# Mutational analysis of a nanobody against an SH3b domain-containing protein

The target is an SH3b domain-containing protein from Comamonadaceae.

Target sequence: MMFARSLRLSTPRLVLMLLLMLATVSTAWAREMVSAARDGTTLRAGPGTKHEARWQVDKGYPLEVLRRQGGWLQVRDFEGDRSWVARSVTNRTPHVVSTAGRLNIRASAAPRARILAVAEYGEVLRVLGSQGDWLKVRSSHGRVGWVSKRLTWGR

Starting nanobody, numbered sequentially along the chain: QVQLVESGGGLVQAGGSLRLSCAASGFTFSISRIHWYRQAPGKEREWVAAIRLYSGRTHYADSVKGRFTISRDNAKNTVYLQMNSLKPEDTAVYYCNVKAVSDGVDWEPYWGQGTQVTVSS

In silico complex, binder last:
């Protein structure tokens, strides 16, 4: 006794399921980023000023938030180091760091555009906008131009 | 006052090795990140390597990966650059660099005077 049943999903239910999957995928892949609010921001071994200082960073230094504990954030940086930072010395202004030894800052969002300046490895850049594979940035020396996204980390 | 003093430069034949030192004082060494840079005549300064002194994590320019090793001795407040398989293209003045806070001075970059490395063919 063989019954072949075709499963028919109604178009509204299929569209709703696809929309829900797209929404959940978007939220599941979003990283939370913060930036150091000032020069010399201290990253620590634990959540609290009594915990050992591990390193200090530039204003704008981008940090990925891994978890929260009270007034403290556990964070990861572009080199994969985990640490803790006081939430009060962070903000949401978007920044990246150069992951290249030399990062060209160009006059336009094109690979052959004139080079205006060069950012160094680990140099912090404020993000002003994006276009395709390019970020518009302001360097630590005030230079505004375009950098390749793939040579940066943060936001 | 922040001081960085490079040493260990010299003349070496291609394929040879040198070990540079960067002696540091006047800031909190263990929470810093120290870089090596180099500048050849007529060229822009080029980043070479970095070390985060707390963890010992390192990163290198592609041109030196596998040949150069940055390391530290936190007890001596010293960073080293071991340079192996040297090429004429490695000829440059080598500088170490740090950003730090010092007495009465906010977060600033500091540079050593540099040490000359010359690689003959």
């Amino acid at each position: 006794m063989m019954f072949a049943r075709s499963l028919r999903l109604s178009t509204p239910r299929l569209v709703l399921m696809l929309l829900l999957m797209l929404a959940t995928v978007s939220t599941a892949w979003a990283r939370e980023m913060v930036s150091a609010a000032r020069d010399g921001t201290t990253l620590r071994a634990g959540p609290g000023t009594k915990h050992e200082a591990r390193w200090q960073v530039d204003k704008g230094y981008p940090l990925e938030v891994l978890r929260r504990q009270g007034g403290w954030l556990q964070v990861r940086d572009f080199e994969g180091d985990r640490s803790w930072v006081a939430r009060s010395v962070t903000n949401r202004t978007p920044h990246v760091v150069s992951t290249a030894g030399r990062l060209n800052i160009r006059a336009s969002a094109a690979p052959r555009a004139r080079i205006l300046a060069v950012a160094e490895y680990g140099e912090v850049l404020r993000v002003l906008g994006s276009q395709g594979d390019w970020l518009k940035v302001r360097s630590s020396h005030g230079r505004v131009g375009w950098v390749s996204k793939r040579l940066t980390w943060g936001r | 006052q922040v001081q960085l003093v490079e040493s260990g430069g010299g003349l070496v034949q291609a394929g040879g090795s040198l070990r540079l030192s960067c002696a540091a004082s006047g800031f909190t060494f263990s929470i810093s990140r120290i870089h090596w840079y180099r500048q050849a005549p007529g060229k822009e300064r080029e980043w070479v390597a970095a070390i985060r002194l707390y963890s010992g994590r390192t990163h290198y320019a592609d041109s030196v990966k596998g040949r150069f090793t940055i390391s530290r001795d936190n007890a001596k407040n010293t960073v080293y650059l071991q340079m192996n398989s040297l090429k004429p293209e490695d000829t440059a003045v080598y500088y170490c660099n740090v950003k730090a806070v010092s007495d009465g001075v906010d977060w600033e970059p500091y540079w050593g005077q540099g040490t000359q490395v010359t690689v003959s063919s």

All structures and binding outcomes here are predictions from a modeled interface, not measurements.

## 1. Tyr54Gly + Arg57Lys

In the starting nanobody, the first reference, CDR2 residue Tyr54 hydrogen-bonds to target Glu52 and rests against Arg54 and Trp55. Binder Arg57 pairs with target Asp81 and bonds to the Glu79 backbone.

The variant is predicted to impair binding and is dropped. No reliable binding geometry emerges. Glycine may make the loop too flexible, but the two effects cannot be separated.

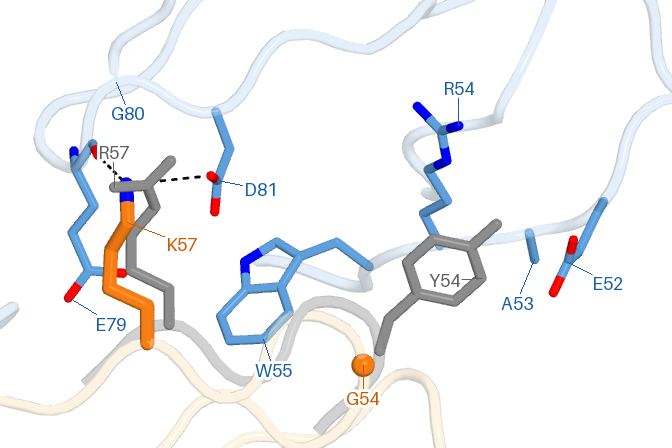
Tyr54Gly + Arg57Lys, with old side chains in gray, new ones in orange and target residues, including Glu52, Trp55 and Asp81, in blue. Throughout, dashed lines are the polar contacts of just the one model drawn; some don't hold up in repeat predictions, and the text doesn't count them.

## 2. Arg52Lys + Arg57Lys

Arg52 in CDR2 forms salt bridges with target Asp77, Glu79 and Asp81, lies against Trp55 and hydrogen-bonds to Tyr61. Binder Arg57 shares this acidic patch.

Together the mutations are predicted to improve binding, and the variant becomes the reference. Both lysines keep their salt bridges, although the bond to target Tyr61 and contacts with Phe78 and Glu52 disappear. Lysine's compact charged group may fit the clustered carboxylates better than arginine's broad one.

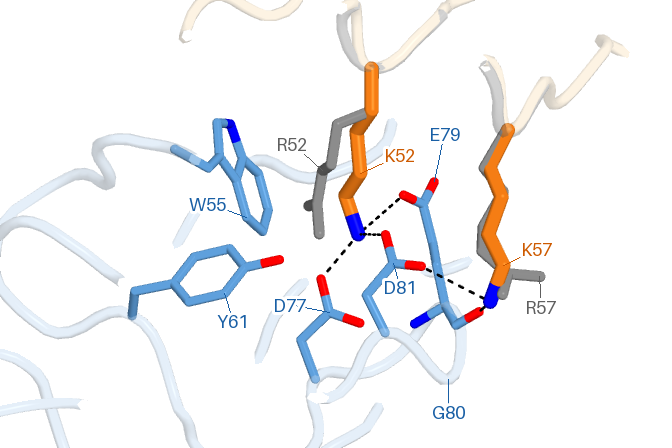
Arg52Lys + Arg57Lys beside target Trp55, Tyr61, Asp77, Glu79 and Asp81.

## 3. Tyr54Ser + Trp107Thr

Binder Tyr54 touches target Arg54 and Trp55. Trp107 in CDR3 covers target Asp39, Gly40, Gln56, Val57 and Asp58, and hydrogen-bonds to the last.

This pair is predicted to impair binding severely, so the reference stands. The variant cannot be placed with confidence. Threonine probably cannot cover the surface that the indole ring spans, though Ser54 may contribute.

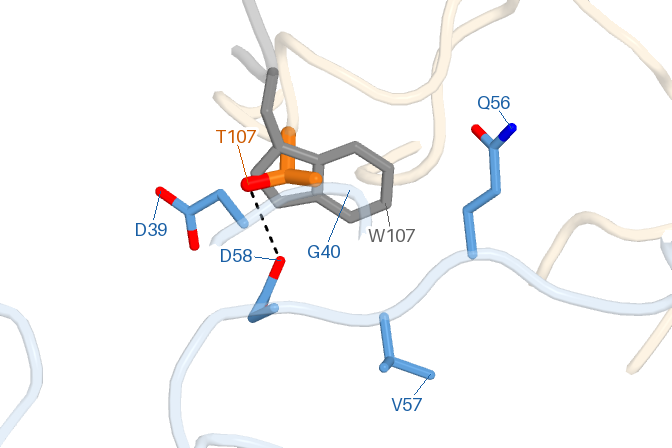
Trp107Thr with target Asp39, Gly40, Gln56, Val57 and Asp58.

## 4. Arg33Asn + Lys99Glu

Arg33 in CDR1 makes a salt bridge with target Glu79, and Lys99 in CDR3 makes one with target Asp58.

The mutations are predicted to impair binding greatly and are discarded. The new contacts are uncertain, but removing one positive charge and reversing another plausibly spoils the match with these acidic partners.

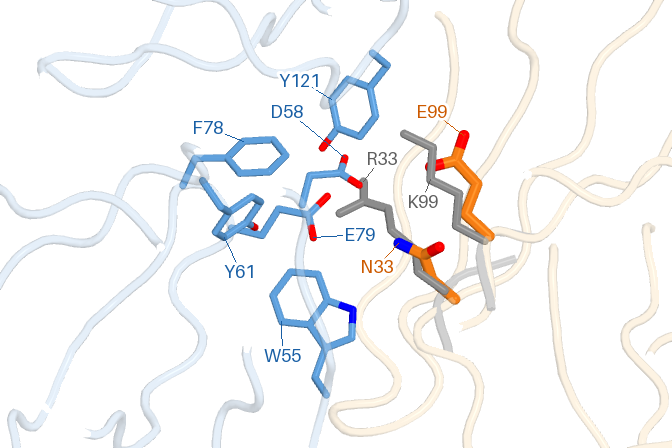
Arg33Asn + Lys99Glu laid onto the reference pose, near target Asp58 and Glu79.

## 5. Lys52Leu + Trp107Tyr

Binder Lys52 engages the target's acidic patch and Trp55, while binder Trp107 spans the surface around target Gly40 and Gln56.

Predicted to impair binding strongly, this variant is not kept. It has no dependable modeled pose. Leucine cannot form salt bridges and tyrosine has a smaller ring system than tryptophan, so either could be responsible.

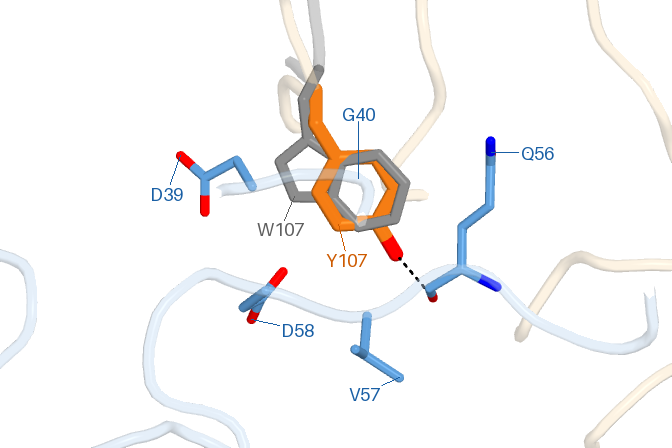
Trp107Tyr against target Asp39, Gly40 and Gln56 to Asp58.

## 6. Arg33Lys + Tyr54Asp

Binder Arg33 pairs with target Glu79, and binder Tyr54 lies against target Arg54 and Trp55.

The combination is predicted to improve binding and becomes the reference. Lys33 keeps the salt bridge and adds contact with target Trp55, while Asp54 touches target Arg54. Binder Lys99 also settles against target Asp58. An acid may suit the neighboring arginine, although no salt bridge is modeled there. Neither mutation can be credited alone, but position 54 evidently needs no aromatic ring.

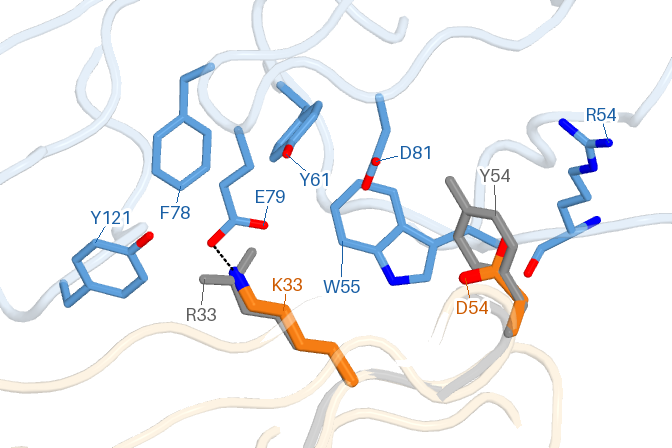
Arg33Lys + Tyr54Asp near target Arg54, Trp55 and Glu79.

## 7. Lys57Asn

Binder Lys57 forms a salt bridge with target Asp81 and a hydrogen bond to the Glu79 backbone.

This single mutation is predicted to improve binding and is carried forward. Asn57 hydrogen-bonds to target Asp81, and binder Leu53 now meets target Arg54 and Trp55. Binder Asp54 loses its contact with target Arg54, and binder His59 loses a bond to target Glu79 and contact with Tyr121. With Lys52 already serving the acidic patch, a shorter, neutral neighbor may let CDR2 settle more favorably.

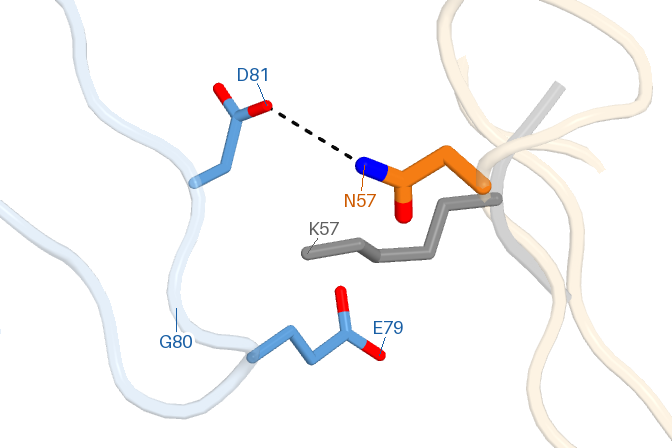
Lys57Asn beside target Glu79, Gly80 and Asp81.

## 8. Lys33Leu + Trp107His

Binder Lys33 pairs with target Glu79, and binder Trp107 combines broad packing with a hydrogen bond to target Asp58.

The reference stays, as the variant is predicted to impair binding sharply. Its placement on the target is unresolved. A lost charge pair, a smaller ring or both could explain the result.

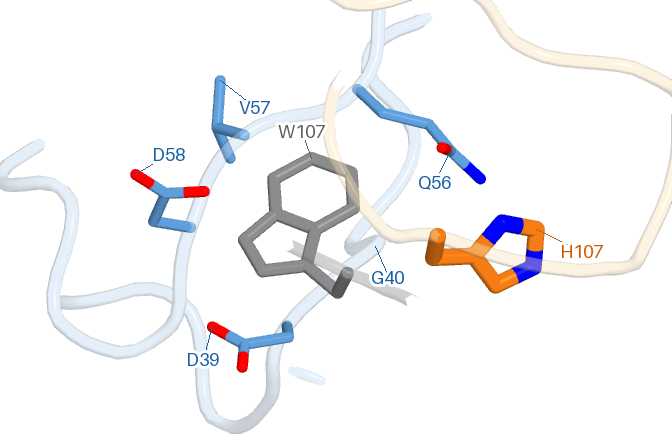
Trp107His with target Asp39, Gly40 and Gln56 to Asp58.

## 9. His59Gln + Trp107Val

His59 in CDR2 rests against target Glu79, while binder Trp107 covers target Asp39, Gly40 and the Gln56 to Asp58 stretch.

These mutations are predicted to impair binding heavily and are rejected. No trustworthy pose is available. Valine has neither the indole's reach nor its hydrogen-bond donor, and the recurring losses suggest that Trp107 matters, although it has not been changed alone.

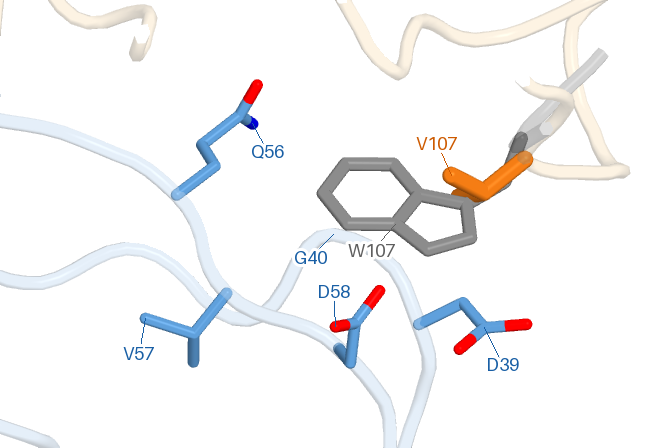
Trp107Val laid onto the reference pose, with target Asp39, Gly40 and Gln56 to Asp58.

## 10. Leu53Pro + Val101Phe

Leu53 in CDR2 touches target Arg54 and Trp55, whereas Val101 in CDR3 makes no consistent contact.

The variant is predicted to improve binding and takes over as the reference. Pro53 retains contact with target Trp55, and Phe101 reaches target Gly40 and Gln56. Binder Lys33 and Lys52 gain packing against target Trp55 and Glu79, respectively, while Trp107 no longer packs against target Asp58 but keeps its hydrogen bond. The phenyl ring may fill unused space and proline may stiffen CDR2, in unknown shares.

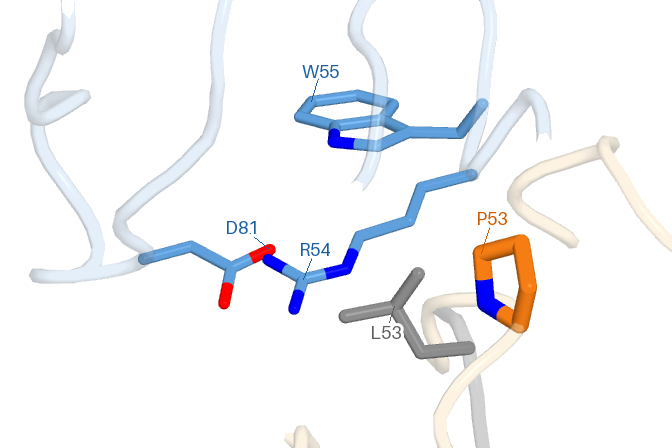
Leu53Pro near target Arg54, Trp55 and Asp81.

## 11. Ser30Arg

Ser30 in CDR1 only grazes target Arg54.

The mutation is predicted to leave binding essentially unchanged and is not adopted. Arg30 forms a salt bridge with target Glu52 and a hydrogen bond to the Ala53 backbone. These contacts do not explain the flat result; the cost of ordering and desolvating a long side chain may offset them.

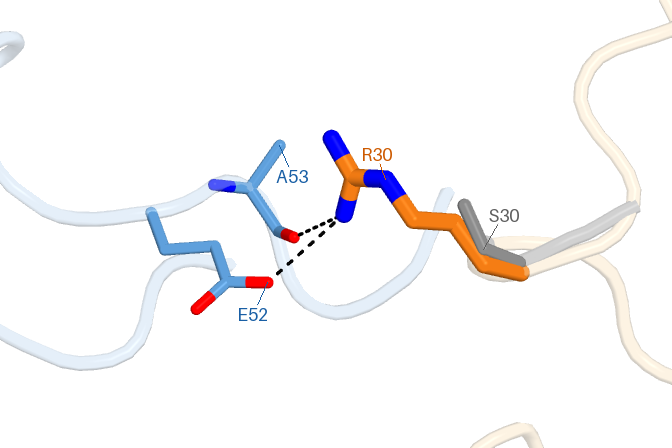
Ser30Arg beside target Glu52 and Ala53.

## 12. Asn57Tyr + Trp107Tyr

In the current reference, binder Asn57 lightly brushes target Glu79 and Asp81. Binder Trp107 covers target Asp39, Gly40, Gln56 and Val57 and bonds to Asp58.

This pair is predicted to impair binding greatly and is set aside. Tyr57 lies against target Glu79, but Tyr107 retains only Asp39 and Gly40. The framework salt bridges from Glu44 to target Arg102 and from Arg45 to target Glu120 also disappear. The reduced coverage at 107 is a likely cause, though the bulkier Tyr57 could also shift the binder.

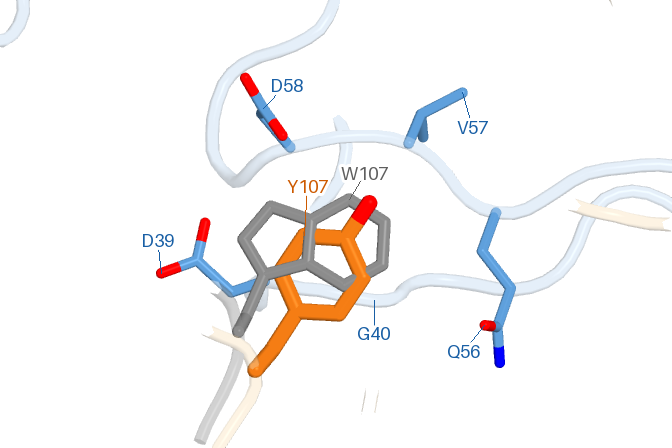
Trp107Tyr with target Asp39, Gly40, Gln56, Val57 and Asp58.

## 13. Lys99Glu

Binder Lys99 rests against target Asp58 and forms a salt bridge with it.

On its own, the charge reversal is predicted to impair binding severely, and the reference is retained. Glu99 places a negative charge close to Asp58, probably turning attraction into repulsion. This mutation could also suffice to explain variant 4.

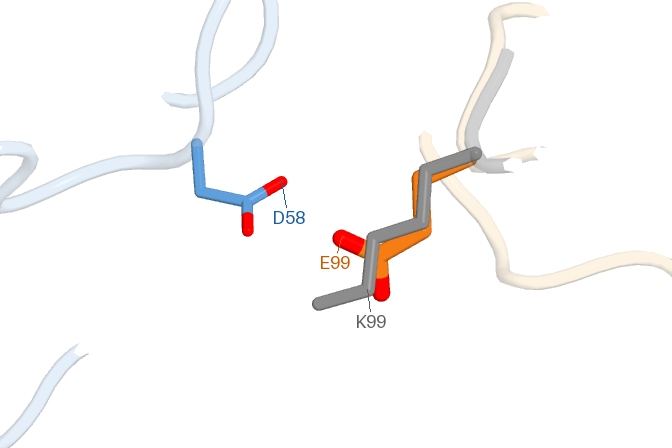
Lys99Glu beside target Asp58.

## 14. Ile31Thr + Phe101Leu

Ile31 in CDR1 contacts target Ala53, Arg54 and Gln56, and shares a backbone-to-backbone hydrogen bond with Gln56. Binder Phe101 lies against target Gly40 and Gln56.

The variant is predicted to impair binding and is dropped. Thr31 touches only target Arg54, without the backbone bond, and Leu101 scarcely reaches Gln56. Thinner packing along this target strand appears to outweigh new contacts with target Arg102 and Asp58.

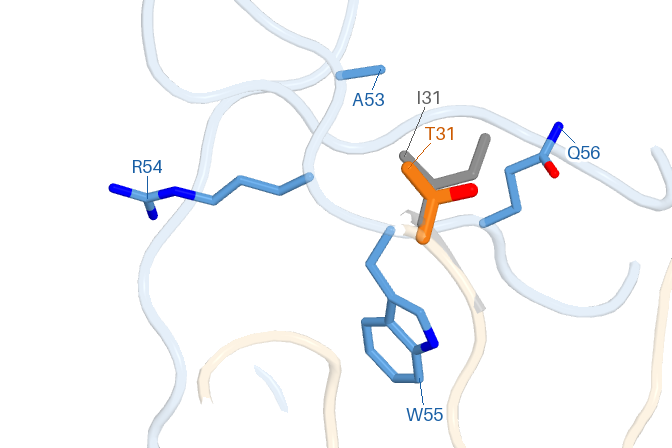
Ile31Thr alongside target Ala53, Arg54, Trp55 and Gln56.

## 15. Lys52Asn + Asn57His

Binder Lys52 bridges target Asp77, Glu79 and Asp81 and touches Trp55, while binder Asn57 makes only marginal contact with the patch.

The mutations are predicted to impair binding strongly, leaving the reference in place. Asn52 and His57 both hydrogen-bond to target Asp81, and binder His59 bonds to target Glu79. These bonds probably cannot replace the lysine's salt bridges, a reading consistent with variant 5.

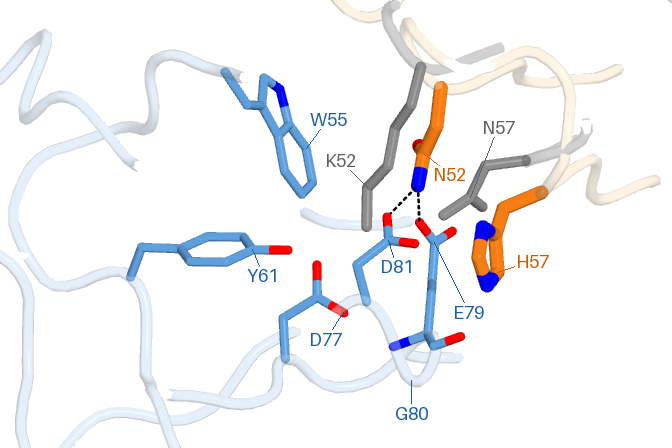
Lys52Asn + Asn57His near target Trp55, Asp77, Glu79 and Asp81.

## Final design and what the predictions favor

The best design is variant 10, which differs from the start by Arg33Lys + Arg52Lys + Leu53Pro + Tyr54Asp + Arg57Asn + Val101Phe. It is predicted to bind far better than the starting nanobody, through a confidently modeled interface.

Final sequence: QVQLVESGGGLVQAGGSLRLSCAASGFTFSISKIHWYRQAPGKEREWVAAIKPDSGNTHYADSVKGRFTISRDNAKNTVYLQMNSLKPEDTAVYYCNVKAFSDGVDWEPYWGQGTQVTVSS

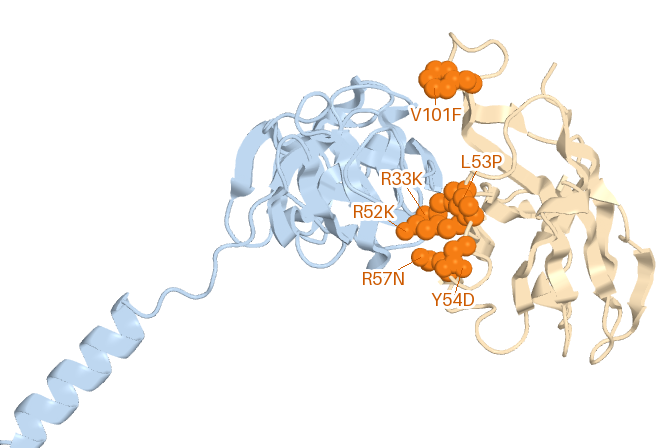
The final complex, with the target in pale blue, the binder in pale orange and side chains that differ from the start as orange spheres.

The predictions favor positive charges facing the target's acids: Lys52 at Asp77, Glu79 and Asp81, Lys33 at Glu79, and Lys99 at Asp58. Extra salt bridges do not automatically help, since neutral asparagine is preferred to lysine at binder position 57 and arginine at 30 brings no clear gain.

They also favor nonpolar and aromatic coverage of the target strand from Arg54 to Val57 and of nearby Gly40, supplied by binder Ile31, Pro53, Phe101 and Trp107. In the framework, Tyr37 and Arg45 meet target Glu120, Glu44 meets target Arg102 and Trp47 meets target Tyr121, although no variant tests these positions.

The clearest change to avoid is an acid at binder position 99. The predictions also disfavor neutral residues at 33 and 52, anything smaller than tryptophan at 107, and smaller side chains at 31 and 101, though these inferences rest on paired mutations.